# Designing a minibinder against a TfoX/Sxy family protein

The target was a TfoX/Sxy family protein from Rhodobacterales, or possibly one domain of it. Its binding site was largely helical, and the starting binder was a 66-residue miniprotein.

Target sequence: MPKSDPDDLQSLRNIGPAMAQSLRKAGIKTASDLRELGADQAYIALLRSGVSPHFIMYYVLHMALQGRAWNDCKGAEKVQLRASFDQICNDHYDPDRSEFERQMDILGLRAK

Starting binder: PLFLSEAELEREIRRLAREIFEENDTDSVYEIDYREIIRRARRRGLDPDDVSEEVMAFFEERNRNQ

Predicted starting complex, target first:
């Protein structure tokens, strides 16, 4: 059953099933959790959980927390978000962790 | 100057995004290798962000019923 909880992640604009699943895997289970963390910390948590860098995923979170459609992100705002995204990835993305998570998905998650 | 008009760029972006969307049997743009989207966009002289956004739009349209 889809969630009827008003604090469900999918109650947020732009947050569909795929994003919600990724957020839960990263330990972000509710809209309140996401709001408390903010977009940058949430994205860092996603990277640490093994998500590969996707610029869209990053700015969709920013737009969701502002209640704006993701495709409203344009121009100077988008340039600024790209700079922040690149910095976050430089500081927090670990390709070896991403490979480890892929191996765990192949070998461990299906067995356990 | 050798450049595409805005309308021509939009058509090329949509065309590449459709190819990427149709090539991938996934539920989400987030499951497609973002580095591959960048590489393919740049080969055609297209903005990778514009291509990625259009791919996401295709997924959103399909996934509206999930």
């Amino acid at each position: 059953m889809p969630k009827s909880d008003p604090d469900d992640l999918q109650s947020l604009r732009n947050i569909g099933p795929a994003m919600a699943q990724s957020l839960r895997k990263a330990g972000i289970k509710t809209a309140s959790d996401l709001r408390e963390l903010g977009a940058d910390q949430a994205y860092i948590a996603l990277l640490r959980s093994g998500v590969s860098p996707h610029f869209i995923m990053y700015y969709v979170l920013h737009m969701a927390l502002q209640g704006r459609a993701w495709n409203d992100c344009k121009g100077a705002e988008k340039v600024q978000l790209r700079a922040s995204f690149d910095q976050i990835c430089n500081d927090h993305y670990d390709p070896d962790r991403s490979e480890f998570e892929r191996q765990m998905d192949i070998l461990g998650l299906r067995a356990k | 100057p050798l450049f595409l008009s805005e309308a021509e760029l939009e058509r090329e972006i949509r065309r590449l995004a459709r190819e990427i969307f149709e090539e991938n049997d996934t539920d989400s743009v987030y499951e497609i290798d973002y580095r591959e989207i960048i590489r393919r966009a740049r080969r055609r002289g297209l903005d990778p962000d514009d291509v990625s956004e259009e791919v996401m739009a295709f997924f959103e349209e399909r996934n509206r019923n999930q």

At the site, target M19, F55, I56, M57, V60 and W70 formed a hydrophobic surface, accompanied by H54, Y59 and the positively charged K78 and R82. The binder met it with a loop, the start of helix 2 and one face of helix 3.

All structures and outcomes here were computed rather than measured. Each round made changes to the parent, meaning the best binder up to that point.

## Round 1: S28T

S28T added a methyl group to a binder loop residue that grazed target A18. Introducing it was predicted to maintain affinity, and the parent was retained. T28 rested more fully against A18, but that small contact apparently added little.

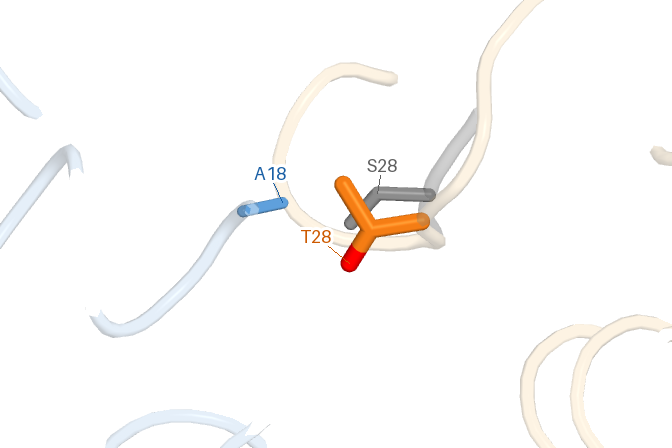
S28T beside target A18, with the old side chain in gray, the new one in orange and the target in blue. The close-ups each come from a single predicted structure, whose polar contacts are dashed; some don't hold up in repeat predictions, and the text doesn't count them.

## Round 2: Y30M+D50E+M56Q

Binder Y30, in the loop, lay against target M19, I56 and M57. On helix 3, D50 formed a salt bridge with target K78, and M56 covered target I56, V60 and W70. Y30M+D50E+M56Q was expected to lower affinity and was dropped. The variant could not be placed reliably. Losing a ring and adding a polar amide may both have weakened hydrophobic packing, though neither change was isolated.

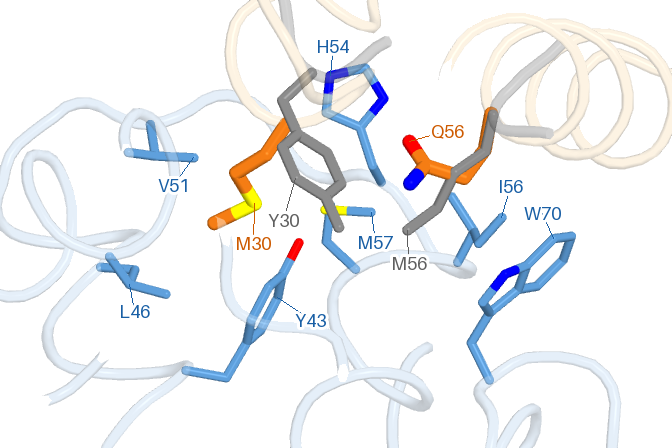
Y30M and M56Q, with target residues including H54, I56, M57 and W70.

## Round 3: Y34W

Binder Y34, on helix 2, touched target P53, H54 and F55 and hydrogen-bonded to target R82. Engineered into the parent, Y34W loosened predicted binding and was set aside. No dependable pose emerged. Tryptophan's bulkier ring may have fitted poorly against the target loop.

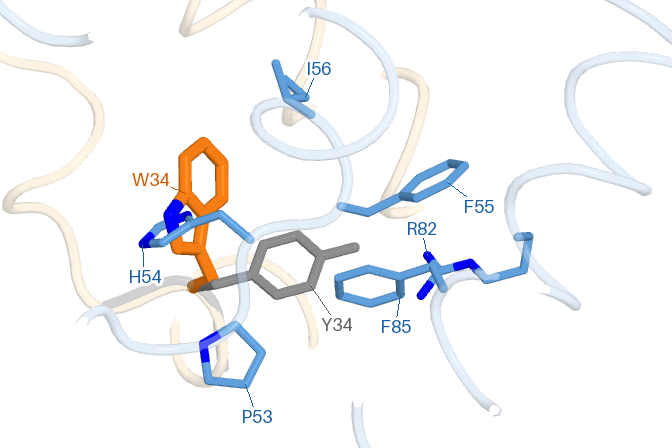
Y34W laid onto the parent's pose, near target P53, H54, F55 and R82.

## Round 4: E6P

E6P replaced a helix 1 glutamate that had no lasting contact with the target. If tested, the variant was expected to come out level with the parent, so it was not adopted here. P6 made no steady contact either, and probably sat early enough in the helix for proline to be tolerated.

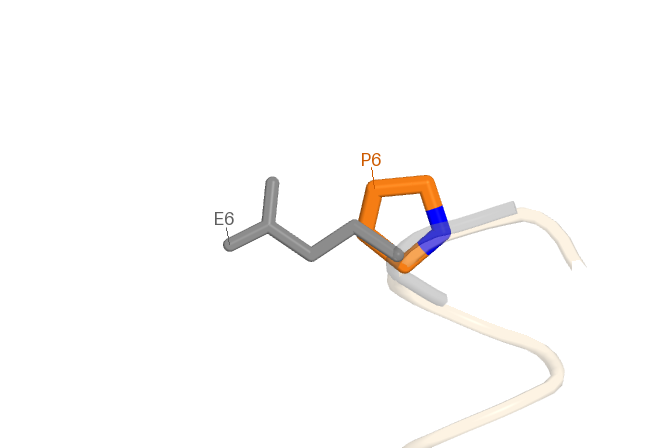
E6P, with no target residue close enough to draw.

## Round 5: S52F

Binder S52, on helix 3, lightly touched target I56. The S52F variant's predicted affinity sank below that of the parent, which was kept. Its position on the target was uncertain, but a rigid phenyl ring may have crowded a space that had held only serine.

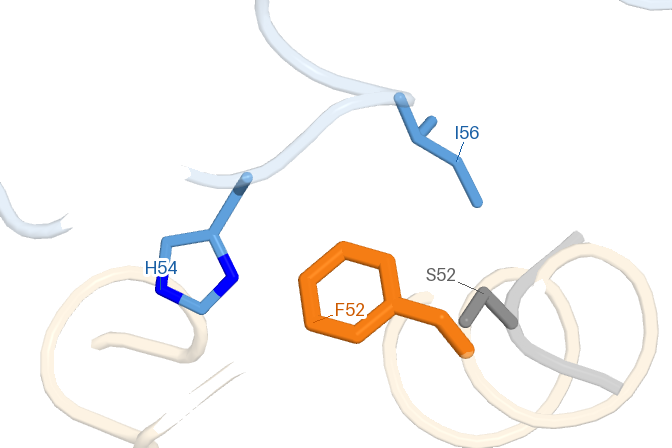
S52F with target H54 and I56.

## Round 6: E19M+Y30F+Y34P+E60D

Binder E19, on helix 1, had no steady target contact. Y30 lay on target M19, I56 and M57, while Y34 met target P53, H54, F55 and R82. Binder E60 leaned on target W70 and hydrogen-bonded to it. When binding was assessed, E19M+Y30F+Y34P+E60D was predicted to bind far more strongly, and it became the parent.

F30 kept the tyrosine's partners and also reached target H54 and V60. P34 sat against target S52 and H54, giving up the bond to R82. D60 kept only the hydrogen bond to W70, and binder M19 stayed out of contact. Elsewhere, binder E31 gained target A18, while binder M56 lost target I56.

Removing the hydroxyl may have let the ring at position 30 settle into the hydrophobic surface, and proline may have stiffened the start of helix 2. No single change could be credited.

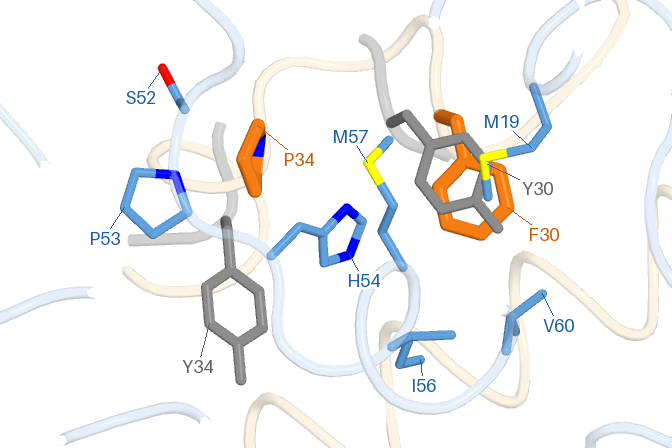
Y30F and Y34P with target M19, S52, H54, I56, M57 and V60.

## Round 7: E53F+M56W+D60L

Binder E53 lay against target I56, Y59 and W70, with a hydrogen bond to Y59 and a salt bridge to K78. Binder M56 covered target V60 and W70, and D60 hydrogen-bonded to that tryptophan. Introducing E53F+M56W+D60L was predicted to lower affinity sharply, and it was discarded. No reliable complex was obtained. Phenylalanine and leucine cannot replace the carboxylates' polar bonds, and the added bulk may have crowded helix 3 against the target.

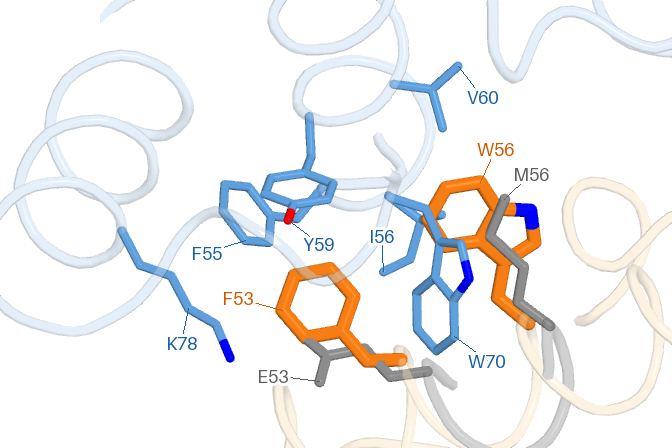
E53F and M56W with target I56, Y59, V60, W70 and K78.

## Round 8: F30Y+E31W+S52M

Binder F30 nestled among target M19, H54, I56, M57 and V60. Binder E31 touched target A18, and binder S52 now rested on target I56. F30Y+E31W+S52M was expected to lower affinity greatly and was not kept.

Y30 held only target M19 and M57, W31 merely brushed target S22, and M52 still met I56. Binder P34 lost target S52, and binder R35 was no longer near target R102. The reduced packing at position 30 suggested that a hydroxyl suited this hydrophobic spot poorly, although the other changes may have contributed.

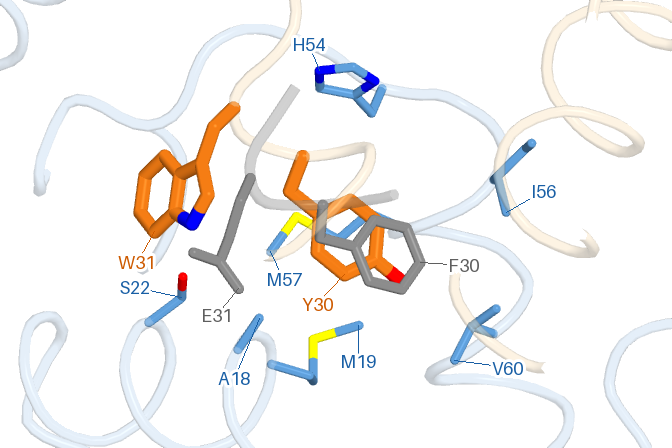
F30Y and E31W with target residues including A18, M19, S22, M57 and V60.

## Round 9: R35K+E53D+M56F

Binder R35, on helix 2, sat near the like-charged target R102. E53 packed against target I56, Y59 and W70 and bonded to Y59 and K78, while M56 covered target V60 and W70. Engineered into the parent, R35K+E53D+M56F greatly loosened modelled binding and was dropped.

K35 had no steady contact, and D53 kept the polar bonds but lost the packing. F56 met target I56, V60 and W70, and binder A57 gained W70. However, binder F30, E31 and S52 lost target V60, A18 and I56, respectively. The shorter acid and larger ring may together have shifted the binder at the loop's expense.

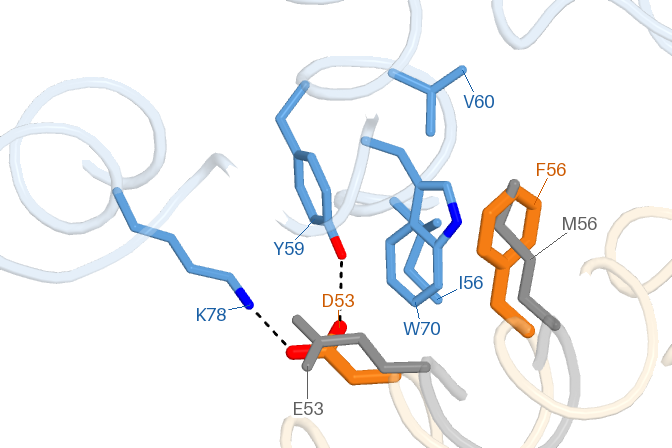
E53D and M56F with target I56, Y59, V60, W70 and K78.

## Round 10: S28M+P34A+M56T

Binder S28 skimmed target A18, P34 rested on target S52 and H54, and M56 lay on target V60 and W70. If tested, S28M+P34A+M56T was expected to finish far behind the parent, which stayed in place. The pose was unresolved, as was the cause. Threonine has less reach than methionine, alanine lacks proline's rigidity, and M28 may have been too long.

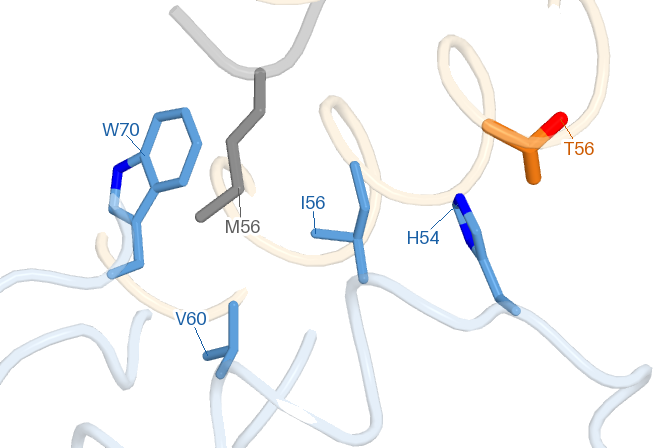
M56T laid onto the parent's pose, with target H54, I56, V60 and W70.

## Round 11: A57L

Binder A57, on helix 3, only just reached target W70. The A57L variant's predicted affinity stayed about level with the parent's, and alanine was retained. L57 did pack against W70, so extra contact at this edge seemed to offer little.

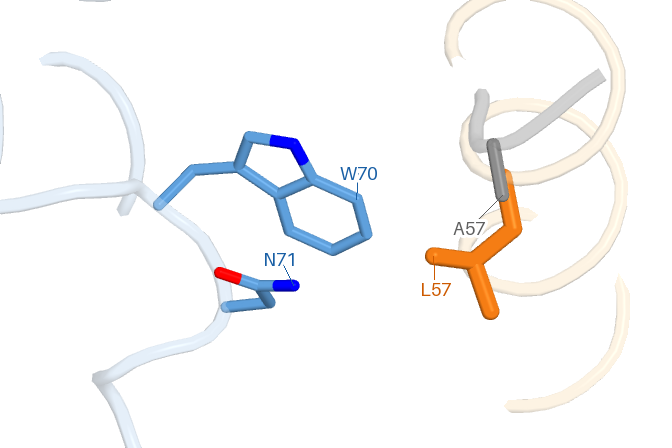
A57L with target W70 and N71.

## Round 12: F58L

Binder F58, on helix 3, made no sustained contact with the target. Assessed for binding, F58L was predicted to hold the target more strongly, and it became the parent.

L58 also stayed off the target, but other contacts shifted. Binder M56 regained target I56, binder S52 moved from target I56 to H54, and binder F30 lost H54. The smaller side chain may have altered the binder's own packing and so adjusted how helix 3 sat.

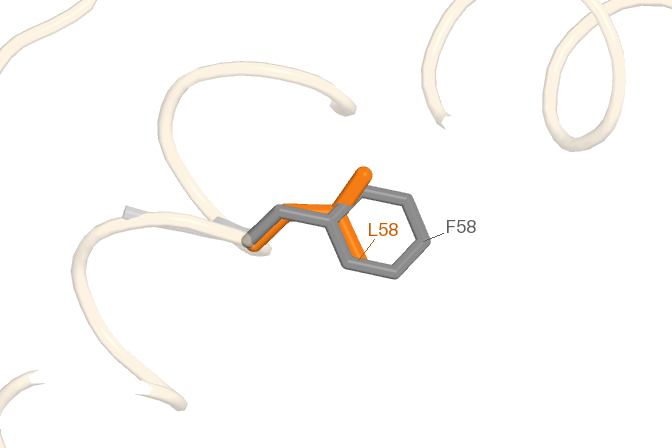
F58L, with no target residue within drawing range.

## Round 13: E6P+V55I+F59A

Binder E6 on helix 1, and V55 and F59 on helix 3, all lacked steady target contacts. Introducing E6P+V55I+F59A was predicted to raise affinity, and all three changes were carried forward.

The new residues made no steady target contacts either, so contacts did not explain the gain. E6P alone had been neutral in an earlier parent, which hinted at an effect within helix 3 without isolating one.

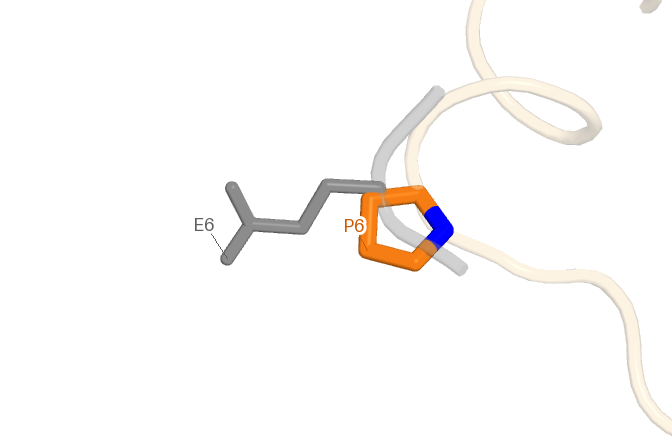
E6P, with no target residue near enough to appear.

## Round 14: S28N

Binder S28 still made only glancing contact with target A18. S28N was expected to lower affinity steeply and was rejected. No trustworthy pose was found, and the slight original contact did not account for so large an effect. Since threonine had been tolerated earlier, the loop may have depended on a small hydroxyl-bearing residue for its shape.

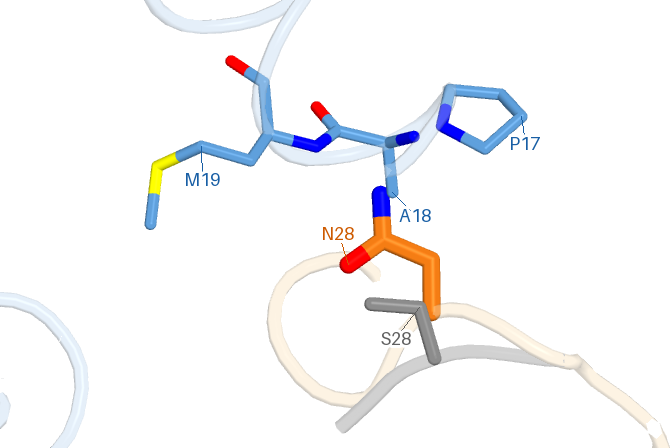
S28N laid onto the parent's pose, with target P17, A18 and M19.

## Round 15: M56D

Binder M56 lay across target I56, V60 and W70. Engineered into the parent, M56D severely loosened predicted binding, so methionine stayed. The variant had no well-defined placement. Aspartate probably both removed hydrophobic packing and put a charge where it would be costly to bury.

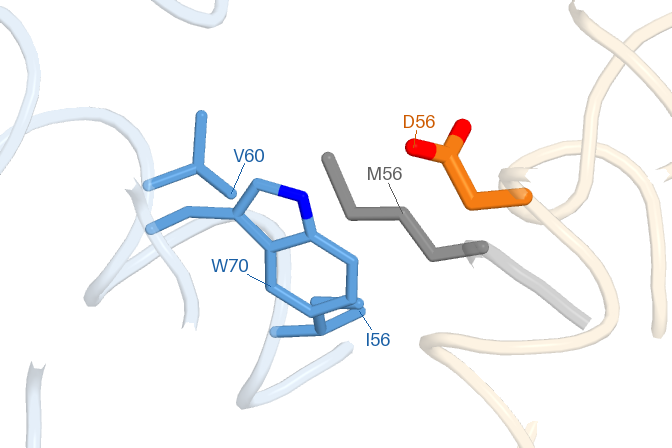
M56D with target I56, V60 and W70.

## Round 16: S28Y

S28Y put an aromatic ring in place of the loop serine that brushed target A18. In a test, it was expected to fall far behind the parent, and it was not taken forward. Its binding geometry remained uncertain. Tyrosine carries its hydroxyl far from the backbone, so the result again suggested a need for a compact residue like serine or threonine.

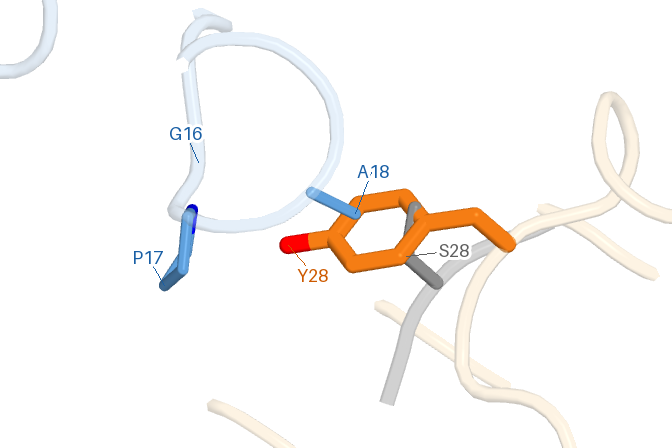
S28Y with target G16, P17 and A18.

## Round 17: A57Y

Binder A57 remained at the fringe of target W70. The A57Y variant's computed affinity stayed roughly level, leaving the parent unchanged. Y57 scarcely touched W70 either, suggesting room for a large side chain but little to gain from one.

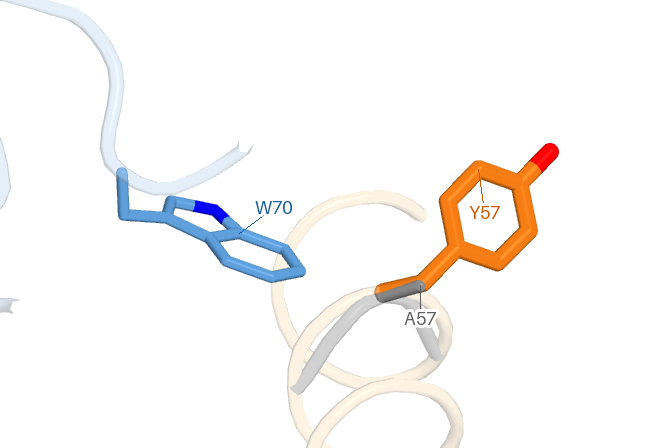
A57Y with target W70.

## Round 18: V29K+M56Y+D60G

Binder V29, in the loop, grazed target H54. M56 covered target I56, V60 and W70, and D60 hydrogen-bonded to W70. On assessment, V29K+M56Y+D60G was predicted to bind far less strongly than the parent and was discarded.

The binder adopted a different pose. Y56 lay against target W70, N71 and K78 and hydrogen-bonded to the backbone of target C73. G60 hardly reached target N71, and K29 had no steady partner. Extra bulk at position 56 and loss of the D60 bond may have undermined the original seating.

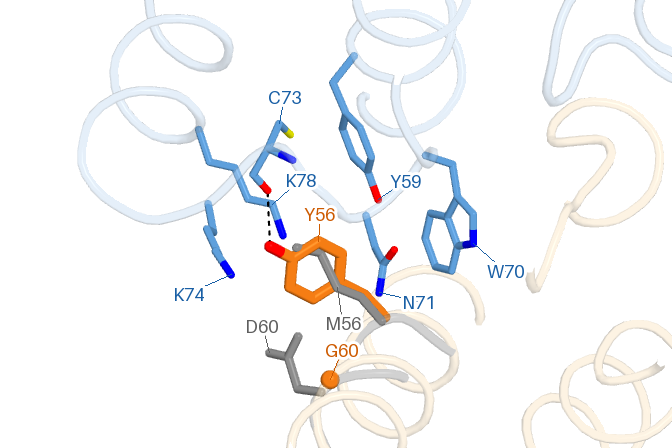
M56Y and D60G, with the parent laid onto the new pose, near target W70, N71, C73 and K78.

## Round 19: E53L

Binder E53 stretched along target I56, Y59 and W70, hydrogen-bonding to Y59 and pairing with K78. Introducing E53L was predicted to lower affinity drastically, and glutamate was kept. The variant could not be positioned with confidence. Leucine offers hydrophobic surface but can make neither polar bond, which suggested that the carboxylate mattered.

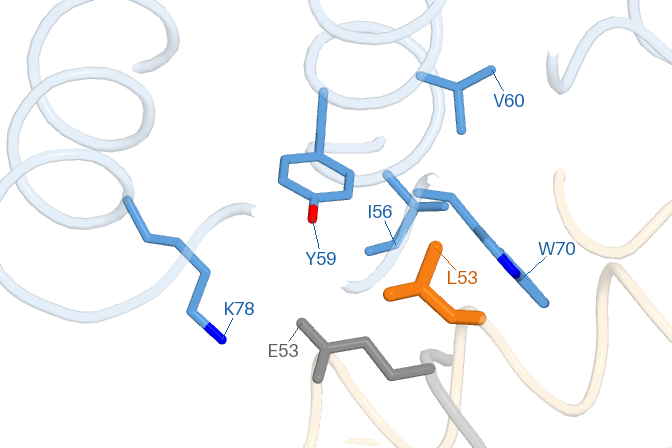
E53L with target I56, Y59, V60, W70 and K78.

## The final design

The best design came from round 13 and was predicted to bind far better than the starting binder, with a confidently modelled interface. It carried E6P+E19M+Y30F+Y34P+V55I+F58L+F59A+E60D.

Final binder: PLFLSPAELEREIRRLARMIFEENDTDSVFEIDPREIIRRARRRGLDPDDVSEEIMALADERNRNQ

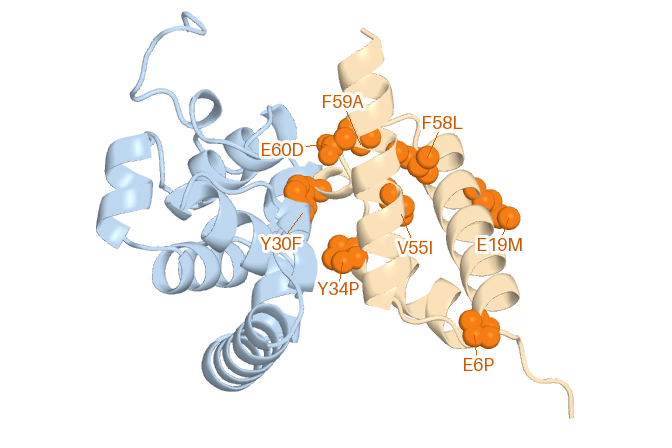
The whole final complex, with the target in pale blue, the binder in pale orange and side chains that differ from the start as orange spheres.

## What the target wanted from a binder

The predictions favored hydrophobic cover from two binder positions: phenylalanine at 30, on target M19, I56, M57 and V60, and flexible methionine at 56, on target I56, V60 and W70. At 53 they favored glutamate, long enough to pack while bonding to target Y59 and K78. Proline at 34, against target S52 and H54, belonged to the most beneficial set of changes but, like F30, was never tried alone.

Polar contacts surrounded this core in the final model. Binder D49 and R35 formed salt bridges with target R82 and E99, and binder S52 and D60 hydrogen-bonded to target H54 and W70, respectively. Their individual worth was not established. Off the interface, the predictions favored binder L58, and I55 with A59 and P6 as a group, while larger residues at 57 brought no gain.

The predictions argued against charge at binder position 56, a hydrophobic replacement at 53, tryptophan at 34, phenylalanine at 52, and anything tried at 28 other than serine or threonine.